User: The target is a bacterial acetyltransferase.

Target sequence: MRLPASPRYLEMHVHVRKAHSDDQIQLFPLVSDFATSFLPDPSAFAKAFVQILQQDDAALLVAVHDSHLVGYCLAFDHFTFYANGRVTWVEEIMVQPALRRKGIGHMLMKEAEAWATTRSSKLVALATRRASEFYARISYAESAIYFRKILE

Starting binder: PSRAARALQALLDALLRSTGEDNTEVKAALREAIAAVPNPKRRGAVAFILHVFEEIPDVKPHLRKARKVVRTFLDEVLEEDQ

The predicted pose of the binder on its target:
């Protein structure tokens, strides 16, 4: 048996694009790695995926390396009174653990910010349990505490 | 090789033979892989591929991506088996 080559990236060509309908099979396991309190359900995922791809106020971005999805970012925008316009909320962001710290997360956030700009959003926001250092490096500031209540 | 590795290899082989027109063989291989793969995340992903083959009328656009996911899981399981 031949072992894989050293994990030296041959100047990895990673690009970020909007998701296509045929991405759902590769995306599902990435969402499974993001999962917290809710286990992914195939039927619920399929319905959400179709809905998200059709929504003008959603951006589902994927990071691609050699035709493999290696990360994703799901963002939504909406009008607010407090910001005098749209704000963009990054709901989910995931990079495969083995590929973290290689700039892929920054690439995903840059594309979310570009999308937000085309939507005339006043800001981009997210909640995170960890990685505050990462977001500080890309000019995000702490703002508020995030609370949730699971309804069931 | 483990049962999981054999089932994933059989599934990959079925996906490679498939044109997307008759999905009987692929679905049977998917069901066997679901039964054989102990890792819950991999099992869930294989179950989602089965969902696509059961619910989407034209699976041809999905074949290549299914092969990639299954090949990745097979490589991982083979390494774990060593």
């Amino acid at each position: 048996m031949r072992l894989p080559a050293s994990p030296r990236y041959l100047e990895m060509h990673v690009h970020v694009r909007k998701a296509h309908s045929d991405d759902q099979i590769q995306l599902f396991p990435l969402v499974s790695d993001f999962a917290t309190s809710f286990l992914p359900d195939p039927s619920a995922f399929a319905k959400a995926f179709v809905q998200i791809l059709q929504q003008d106020d959603a951006a589902l971005l994927v990071a691609v390396h050699d035709s493999h999805l290696v990360g994703y970012c799901l963002a939504f925008d909406h009008f607010t009174f407090y910001a005098n316009g749209r704000v963009t909320w990054v709901e989910e962001i995931m990079v495969q653990p083995a590929l973290r710290r290689k700039g892929i997360g920054h690439m995903l956030m840059k594309e979310a910010e570009a999308w937000a700009t085309t939507r005339s959003s006043k800001l981009v926001a997210l909640a995170t349990r960890r990685a505050s250092e990462f977001y500080a490096r890309i000019s995000y500031a702490e703002s508020a505490i995030y609370f949730r209540k699971i309804l069931e | 090789p483990s049962r999981a590795a054999r089932a994933l290899q059989a599934l990959l082989d079925a996906l490679l033979r498939s044109t997307g027109e008759d999905n009987t063989e692929v679905k049977a291989a998917l069901r066997e892989a679901i039964a054989a793969v102990p890792n819950p995340k991999r099992r869930g992903a294989v179950a989602f591929i089965l969902h696509v083959f059961e619910e989407i009328p034209d699976v041809k656009p999905h074949l290549r991506k299914a092969r990639k996911v299954v090949r990745t899981f097979l490589d991982e399981v083979l390494e774990e088996d060593q």

Reply: All the structures and effects that follow are model-based predictions, untested by experiment.

User: Is binding to the target worse or better with G44N?

Reply: Better, by prediction. Gly44, in the binder's third helix, only grazes the target's Phe28. Asn44 rests against the target's Phe28 and Leu39 and hydrogen-bonds to the backbone of Pro40. These gains appear to outweigh a lost contact between binder Ala45 and target Pro29. This design becomes the running best.

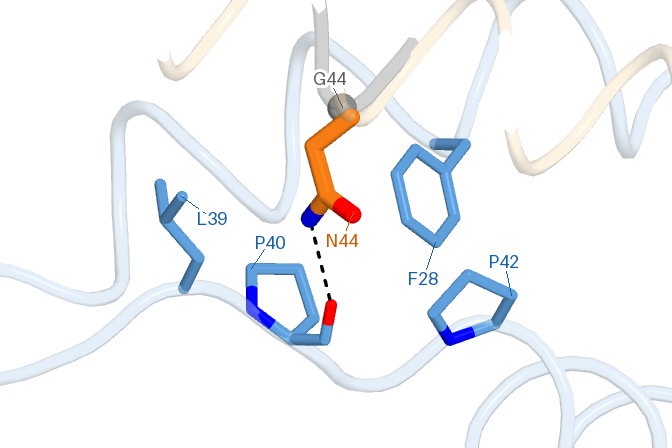
G44N with target Phe28, Leu39 and Pro40; close-ups show the old side chain in gray, the new in orange and target residues in blue. Only one of the repeated predictions is pictured each time, with dashes for its possible hydrogen bonds; the discussion ignores those that don't recur across predictions.

User: Is A66I good or bad news for binding?

Reply: Bad news: predicted binding is far weaker. Ala66, in the binder's fourth helix, sits against the target's Ile25, and with isoleucine there is no reliably modelled complex. A branched side chain probably overfills a space suited to a methyl group. Ala66 stays.

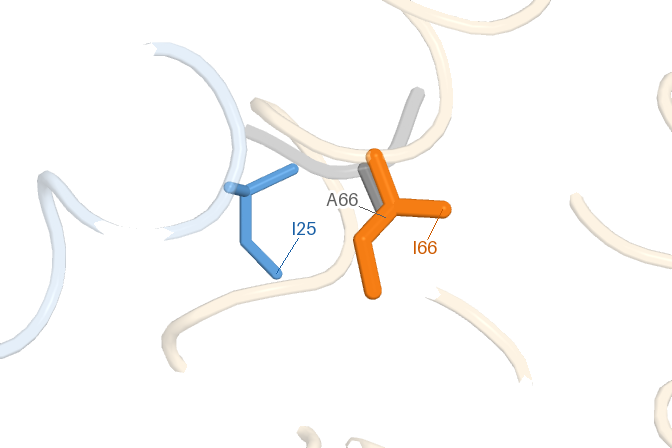
A66I beside target Ile25.

User: What happens to affinity when K41E/F48I is introduced?

Reply: Predicted affinity falls sharply, and the binder cannot be placed with confidence. In the running best, its Lys41 forms a salt bridge with target Asp33, while its Phe48 nestles among the target's Gln24, Ile25, Phe28, Pro42, Phe45 and Ala46. Glutamate may repel Asp33, and isoleucine may underfill the ring's pocket, but their effects cannot be separated. Neither is kept.

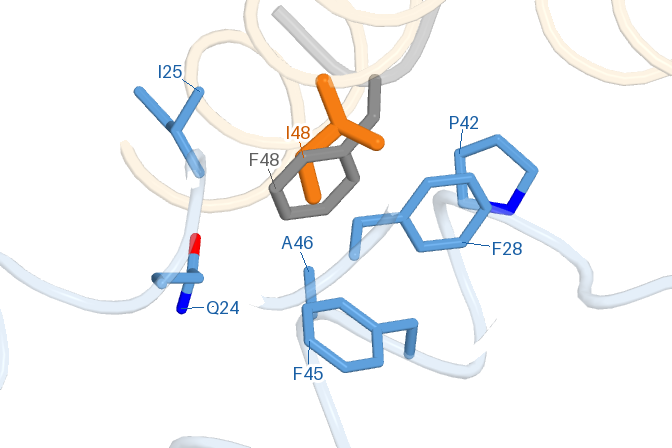
F48I among target Ile25, Phe28, Pro42 and Phe45.

User: What consequence does P40E/F48Q have for binding?

Reply: Binding is predicted to become much weaker, with no dependable bound structure. The binder's Pro40 only brushes target Leu39, so the likelier cause is trading the aromatic Phe48 for a polar glutamine in a largely hydrophobic pocket. Losing proline near the start of the helix could also matter. The running best still carries only G44N.

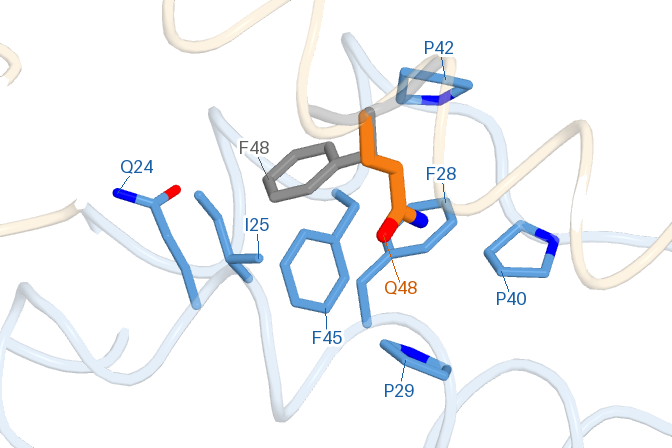
F48Q laid onto the earlier design's pose, with target Ile25, Phe28, Pro42 and Phe45.

User: Is binding worse or better with F48Y/K65G?

Reply: Far better, in the prediction. The binder's Tyr48 keeps all the ring's contacts and adds a hydrogen bond to target Gln24. Removing Lys65 gives up salt bridges to the target's Asp22 and Asp23, but also ends a close approach to the like-charged Arg17. Gly65 hardly reaches target Ile25 and Gln26.

The binder's His62 now meets target Gln24, and its Lys68 meets Gln26, so the fourth helix may settle closer. Neither mutation can be credited alone, and both join the running best.

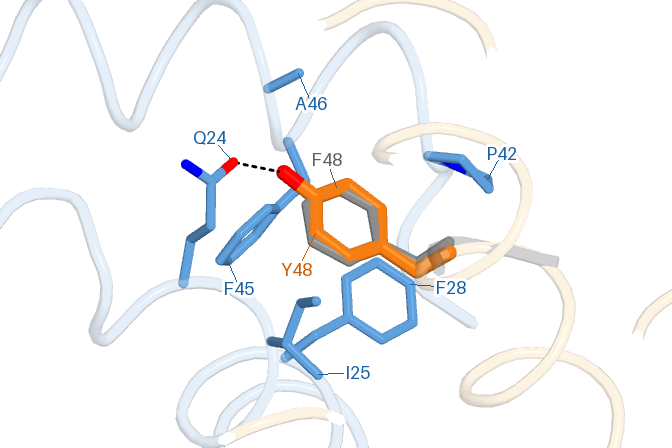
F48Y with target Gln24, Ile25, Phe28 and Phe45.

User: Is I49V/A66L good or bad news for binding?

Reply: Very bad news, as modelled. The binder's Ile49 and Ala66 touch target Ile25 from separate helices, and after the change no convincing complex emerges. Trimming one side chain apparently fails to make room for enlarging the other, which fits the crowding suspected with A66I. Both mutations are dropped.

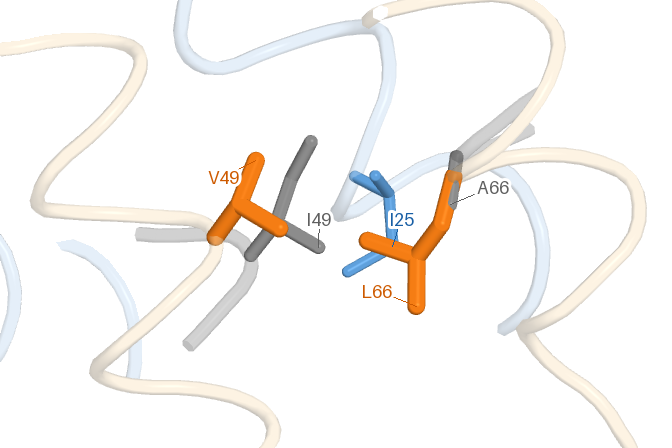
I49V/A66L around target Ile25.

User: What happens to affinity with V52D/I56V?

Reply: Computed affinity drops steeply, leaving the binder's position uncertain. Its Val52 lies against the target's Gln24 and Ile25, whereas Ile56, in a binder loop, just skims Gln24. Burying a charged aspartate beside Ile25 would be costly and is the more plausible cause, though the pair does not isolate it. The running best is unchanged.

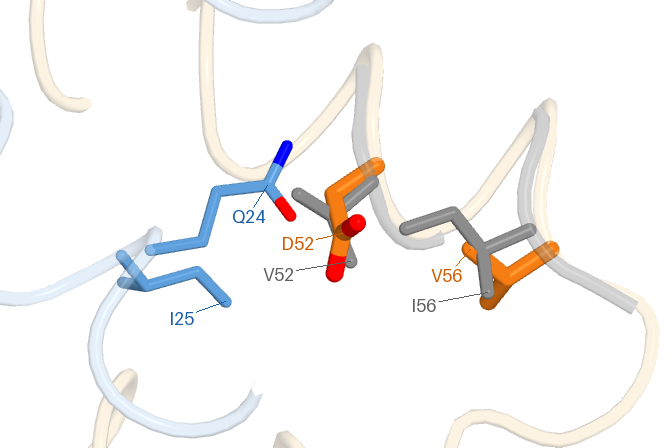
V52D/I56V with target Gln24 and Ile25.

User: What consequence does Y48T/H62R have for binding?

Reply: Modelled binding becomes far weaker. The binder's short Thr48 reaches only Phe28 and Phe45 in the target's pocket, losing the other contacts and the hydrogen bond to Gln24. Binder His62 touches target Asp22 and Gln24; arginine instead forms a salt bridge with Asp22 and meets Ile25. The binder's His51 and Lys68 also lose target Pro42 and Gln26, respectively. The new salt bridge seems unable to make up for the missing ring, and neither mutation is kept.

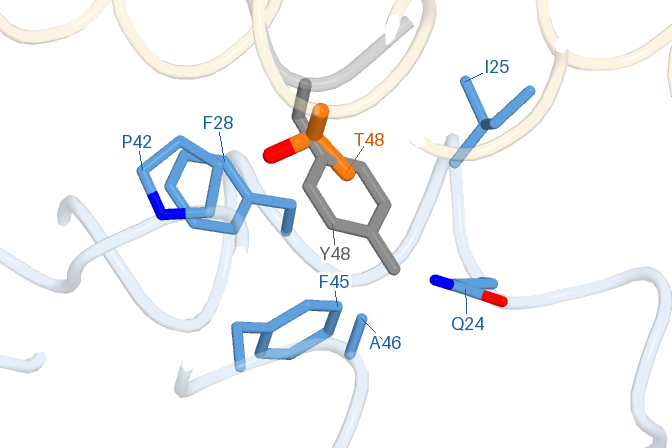
Y48T with target Gln24, Phe28 and Phe45.

User: Is binding worse or better with R64E/K68I?

Reply: It is predicted to be better. Binder position 64 makes no lasting target contact with either side chain, and Ile68 touches the same target residues as lysine: Gln26, Ser67 and His68. Binder His51 even loses target Pro42 and Ser43, so the contacts do not explain the gain. Isoleucine may fit more snugly, or shedding positive charge may help. Both mutations enter the running best.

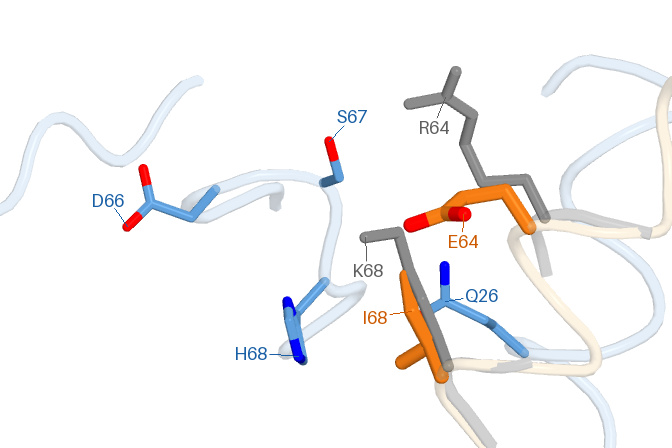
R64E/K68I with target Gln26, Asp66, Ser67 and His68.

User: Is A45R/A66I good or bad news for binding?

Reply: Bad news, with a large predicted loss. Binder Ala45 touches target Phe28; arginine instead reaches Pro29 and pairs with Asp33, while the binder's Lys41 trades that salt bridge for a hydrogen bond to the backbone of target Ala35. Ile66 still meets target Ile25, but binder Ile49 loses that residue and Val52 loses target Gln24. This suggests that bulk at 66 pries its neighbors away. Neither mutation is carried forward.

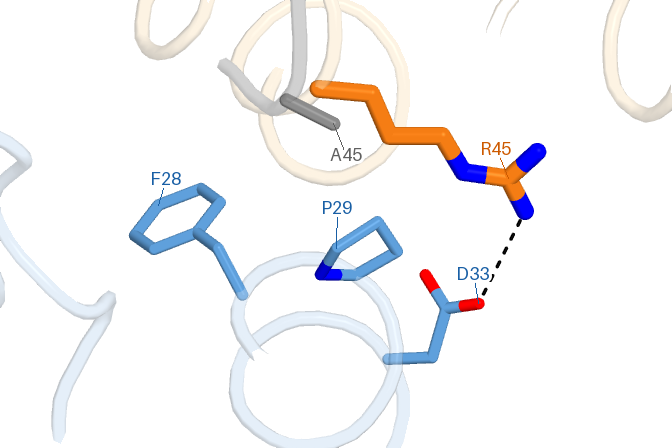
A45R with target Phe28, Pro29 and Asp33.

User: What happens to affinity when A47F/V69Y is introduced?

Reply: Affinity is expected to fall. The binder's Phe47 reaches target Pro42, where alanine has no stable contact. However, Tyr69 gives up valine's hold on target Ile25 and Gln26 and lies against Pro29. Binder Lys41 also swaps its salt bridge for a hydrogen bond to the backbone of target Ser32. New contacts from binder Ala45 and His51 to target Pro29 and Ser43 apparently do not repay these losses. The running best stands.

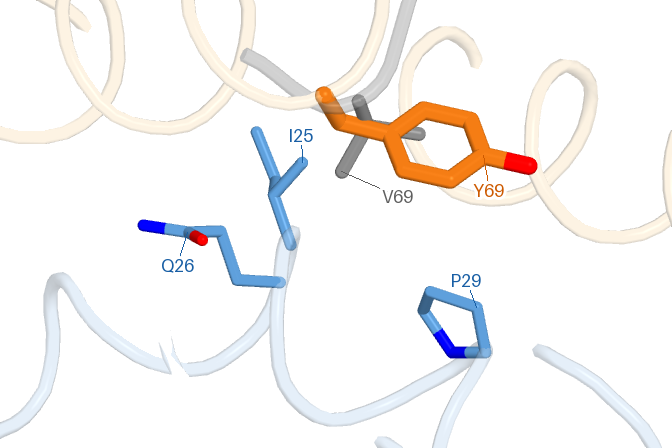
V69Y with target Ile25, Gln26 and Pro29.

User: What consequence does A45Y/G65H have for binding?

Reply: Predicted binding becomes much weaker, and no trustworthy arrangement of the complex remains. The binder's Ala45 sits against target Phe28, and its Gly65 lies near Ile25 and Gln26 on the same target helix. Rings at these two small positions may hold the surfaces apart, though either could be mainly responsible. Both are discarded.

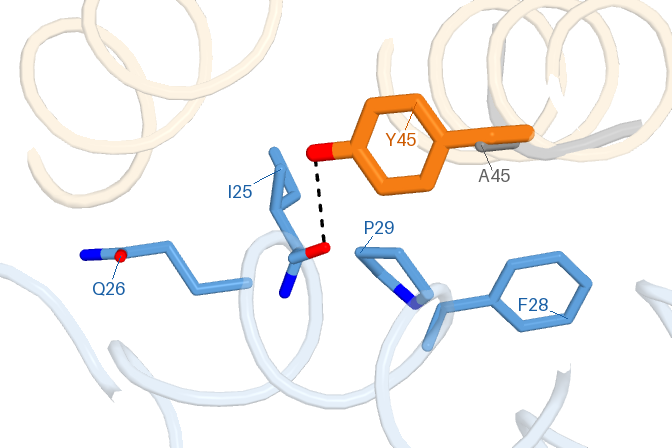
A45Y with target Ile25, Gln26, Phe28 and Pro29.

User: Is binding worse or better with A47F/A66I?

Reply: Far worse, as computed. The binder's Phe47 again gains target Pro42, and Ile66 keeps alanine's contact with target Ile25. Binder Arg42 takes over the salt bridge to Asp33 as Lys41 turns to target Ser32. As with A45R/A66I, the binder's Ile49 and Val52 lose target Ile25 and Gln24, respectively, which points to the shared A66I. The running best does not change.

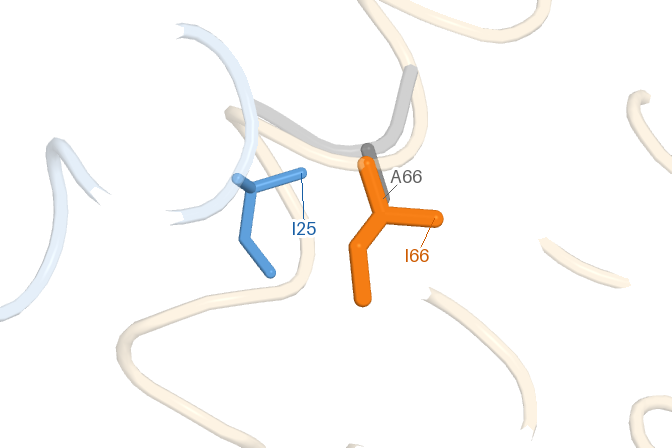
A66I next to target Ile25.

User: Is T19D good or bad news for binding?

Reply: Neither: predicted binding is about the same. Position 19 lies in a binder loop, and neither threonine nor aspartate makes a persistent target contact, so the new charge probably has little to act on. The running best keeps Thr19.

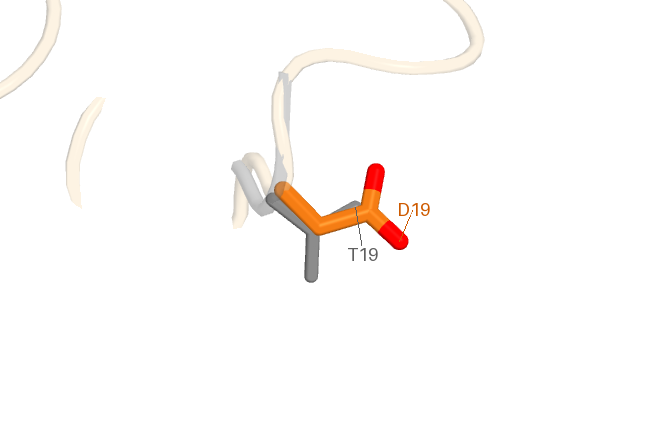
T19D, with no target residue close enough to be drawn.

User: What happens to affinity with K41Q/A45L?

Reply: Modelled affinity falls. The binder's Gln41 keeps lysine's contact with target Leu39 but replaces its salt bridge with hydrogen bonds to target Ser32 and Asp33. Leu45 touches target Pro29 as well as Phe28. Binder Arg42 picks up a salt bridge to Asp33, and Asn44 gains target Pro42, so the contacts offer no clear reason for the decline. Lysine may be the better partner for Asp33, or leucine may crowd the interface. Neither mutation is retained.

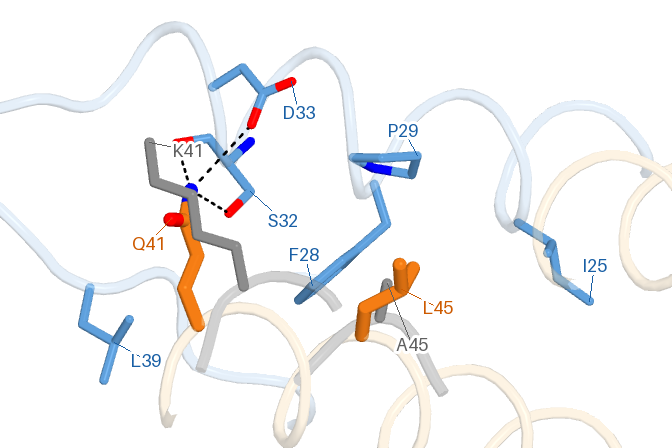
K41Q/A45L with target Phe28, Pro29, Ser32, Asp33 and Leu39.

User: What consequence does P61Y/A66F have for binding?

Reply: Binding is expected to become far weaker. Binder position 61 only grazes target Asp22, whether proline or tyrosine. Phe66 still touches target Ile25, but the binder's Ile49 and Val52 lose the same contacts as with Ile66. The salt bridge again passes from binder Lys41 to Arg42, and His51 regains target Pro42 and Ser43. Excess bulk at 66 is the likeliest cause, and the running best stays as it is.

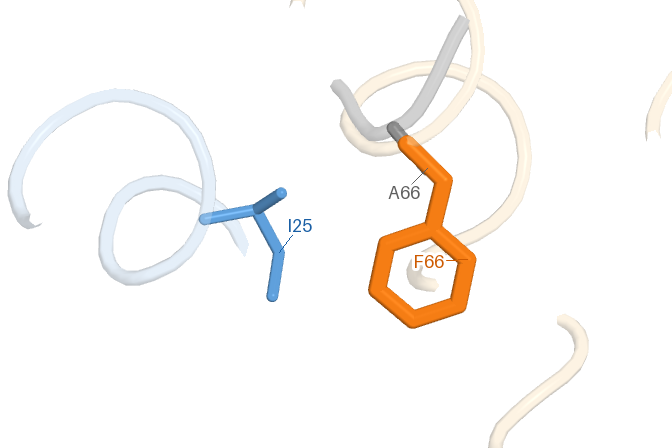
A66F beside target Ile25.

User: Which design is best overall?

Reply: The one carrying G44N/F48Y/R64E/K65G/K68I. It is predicted to bind far better than the starting binder, and its interface is modelled with confidence.

Its sequence: PSRAARALQALLDALLRSTGEDNTEVKAALREAIAAVPNPKRRNAVAYILHVFEEIPDVKPHLEGARIVVRTFLDEVLEEDQ

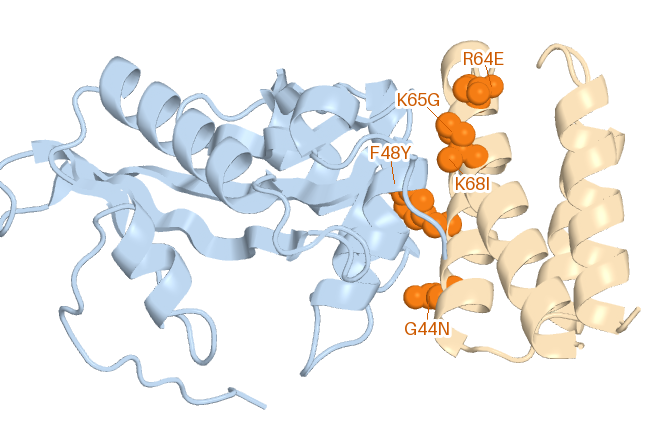
The whole final complex, with the target in pale blue, the binder in pale orange and side chains that differ from the start as orange spheres.

User: What does this target want from a binder?

Reply: The predictions favor an aromatic ring at binder position 48, filling the pocket lined by target Ile25, Phe28, Pro42, Phe45 and Ala46. Tyrosine also offers a hydrogen bond to target Gln24. They favor a close hydrophobic fit around target Ile25, supplied by the binder's Ile49, Val52, Ala66 and Val69. Alongside, binder Asn44 hydrogen-bonds to the backbone of target Pro40, and Lys41 pairs with target Asp33. The binder's Glu64, Gly65 and Ile68 belong to the favored design too, though, like Tyr48, each is seen only in a paired change.

Above all, the predictions argue against enlarging binder Ala66 or removing the ring at 48. With less certainty, since the mutations come in pairs, they also disfavor a charge at 52 and larger side chains at 45 or 69. Added contacts at the rim do not appear to compensate for loosening the fit around the target's Ile25.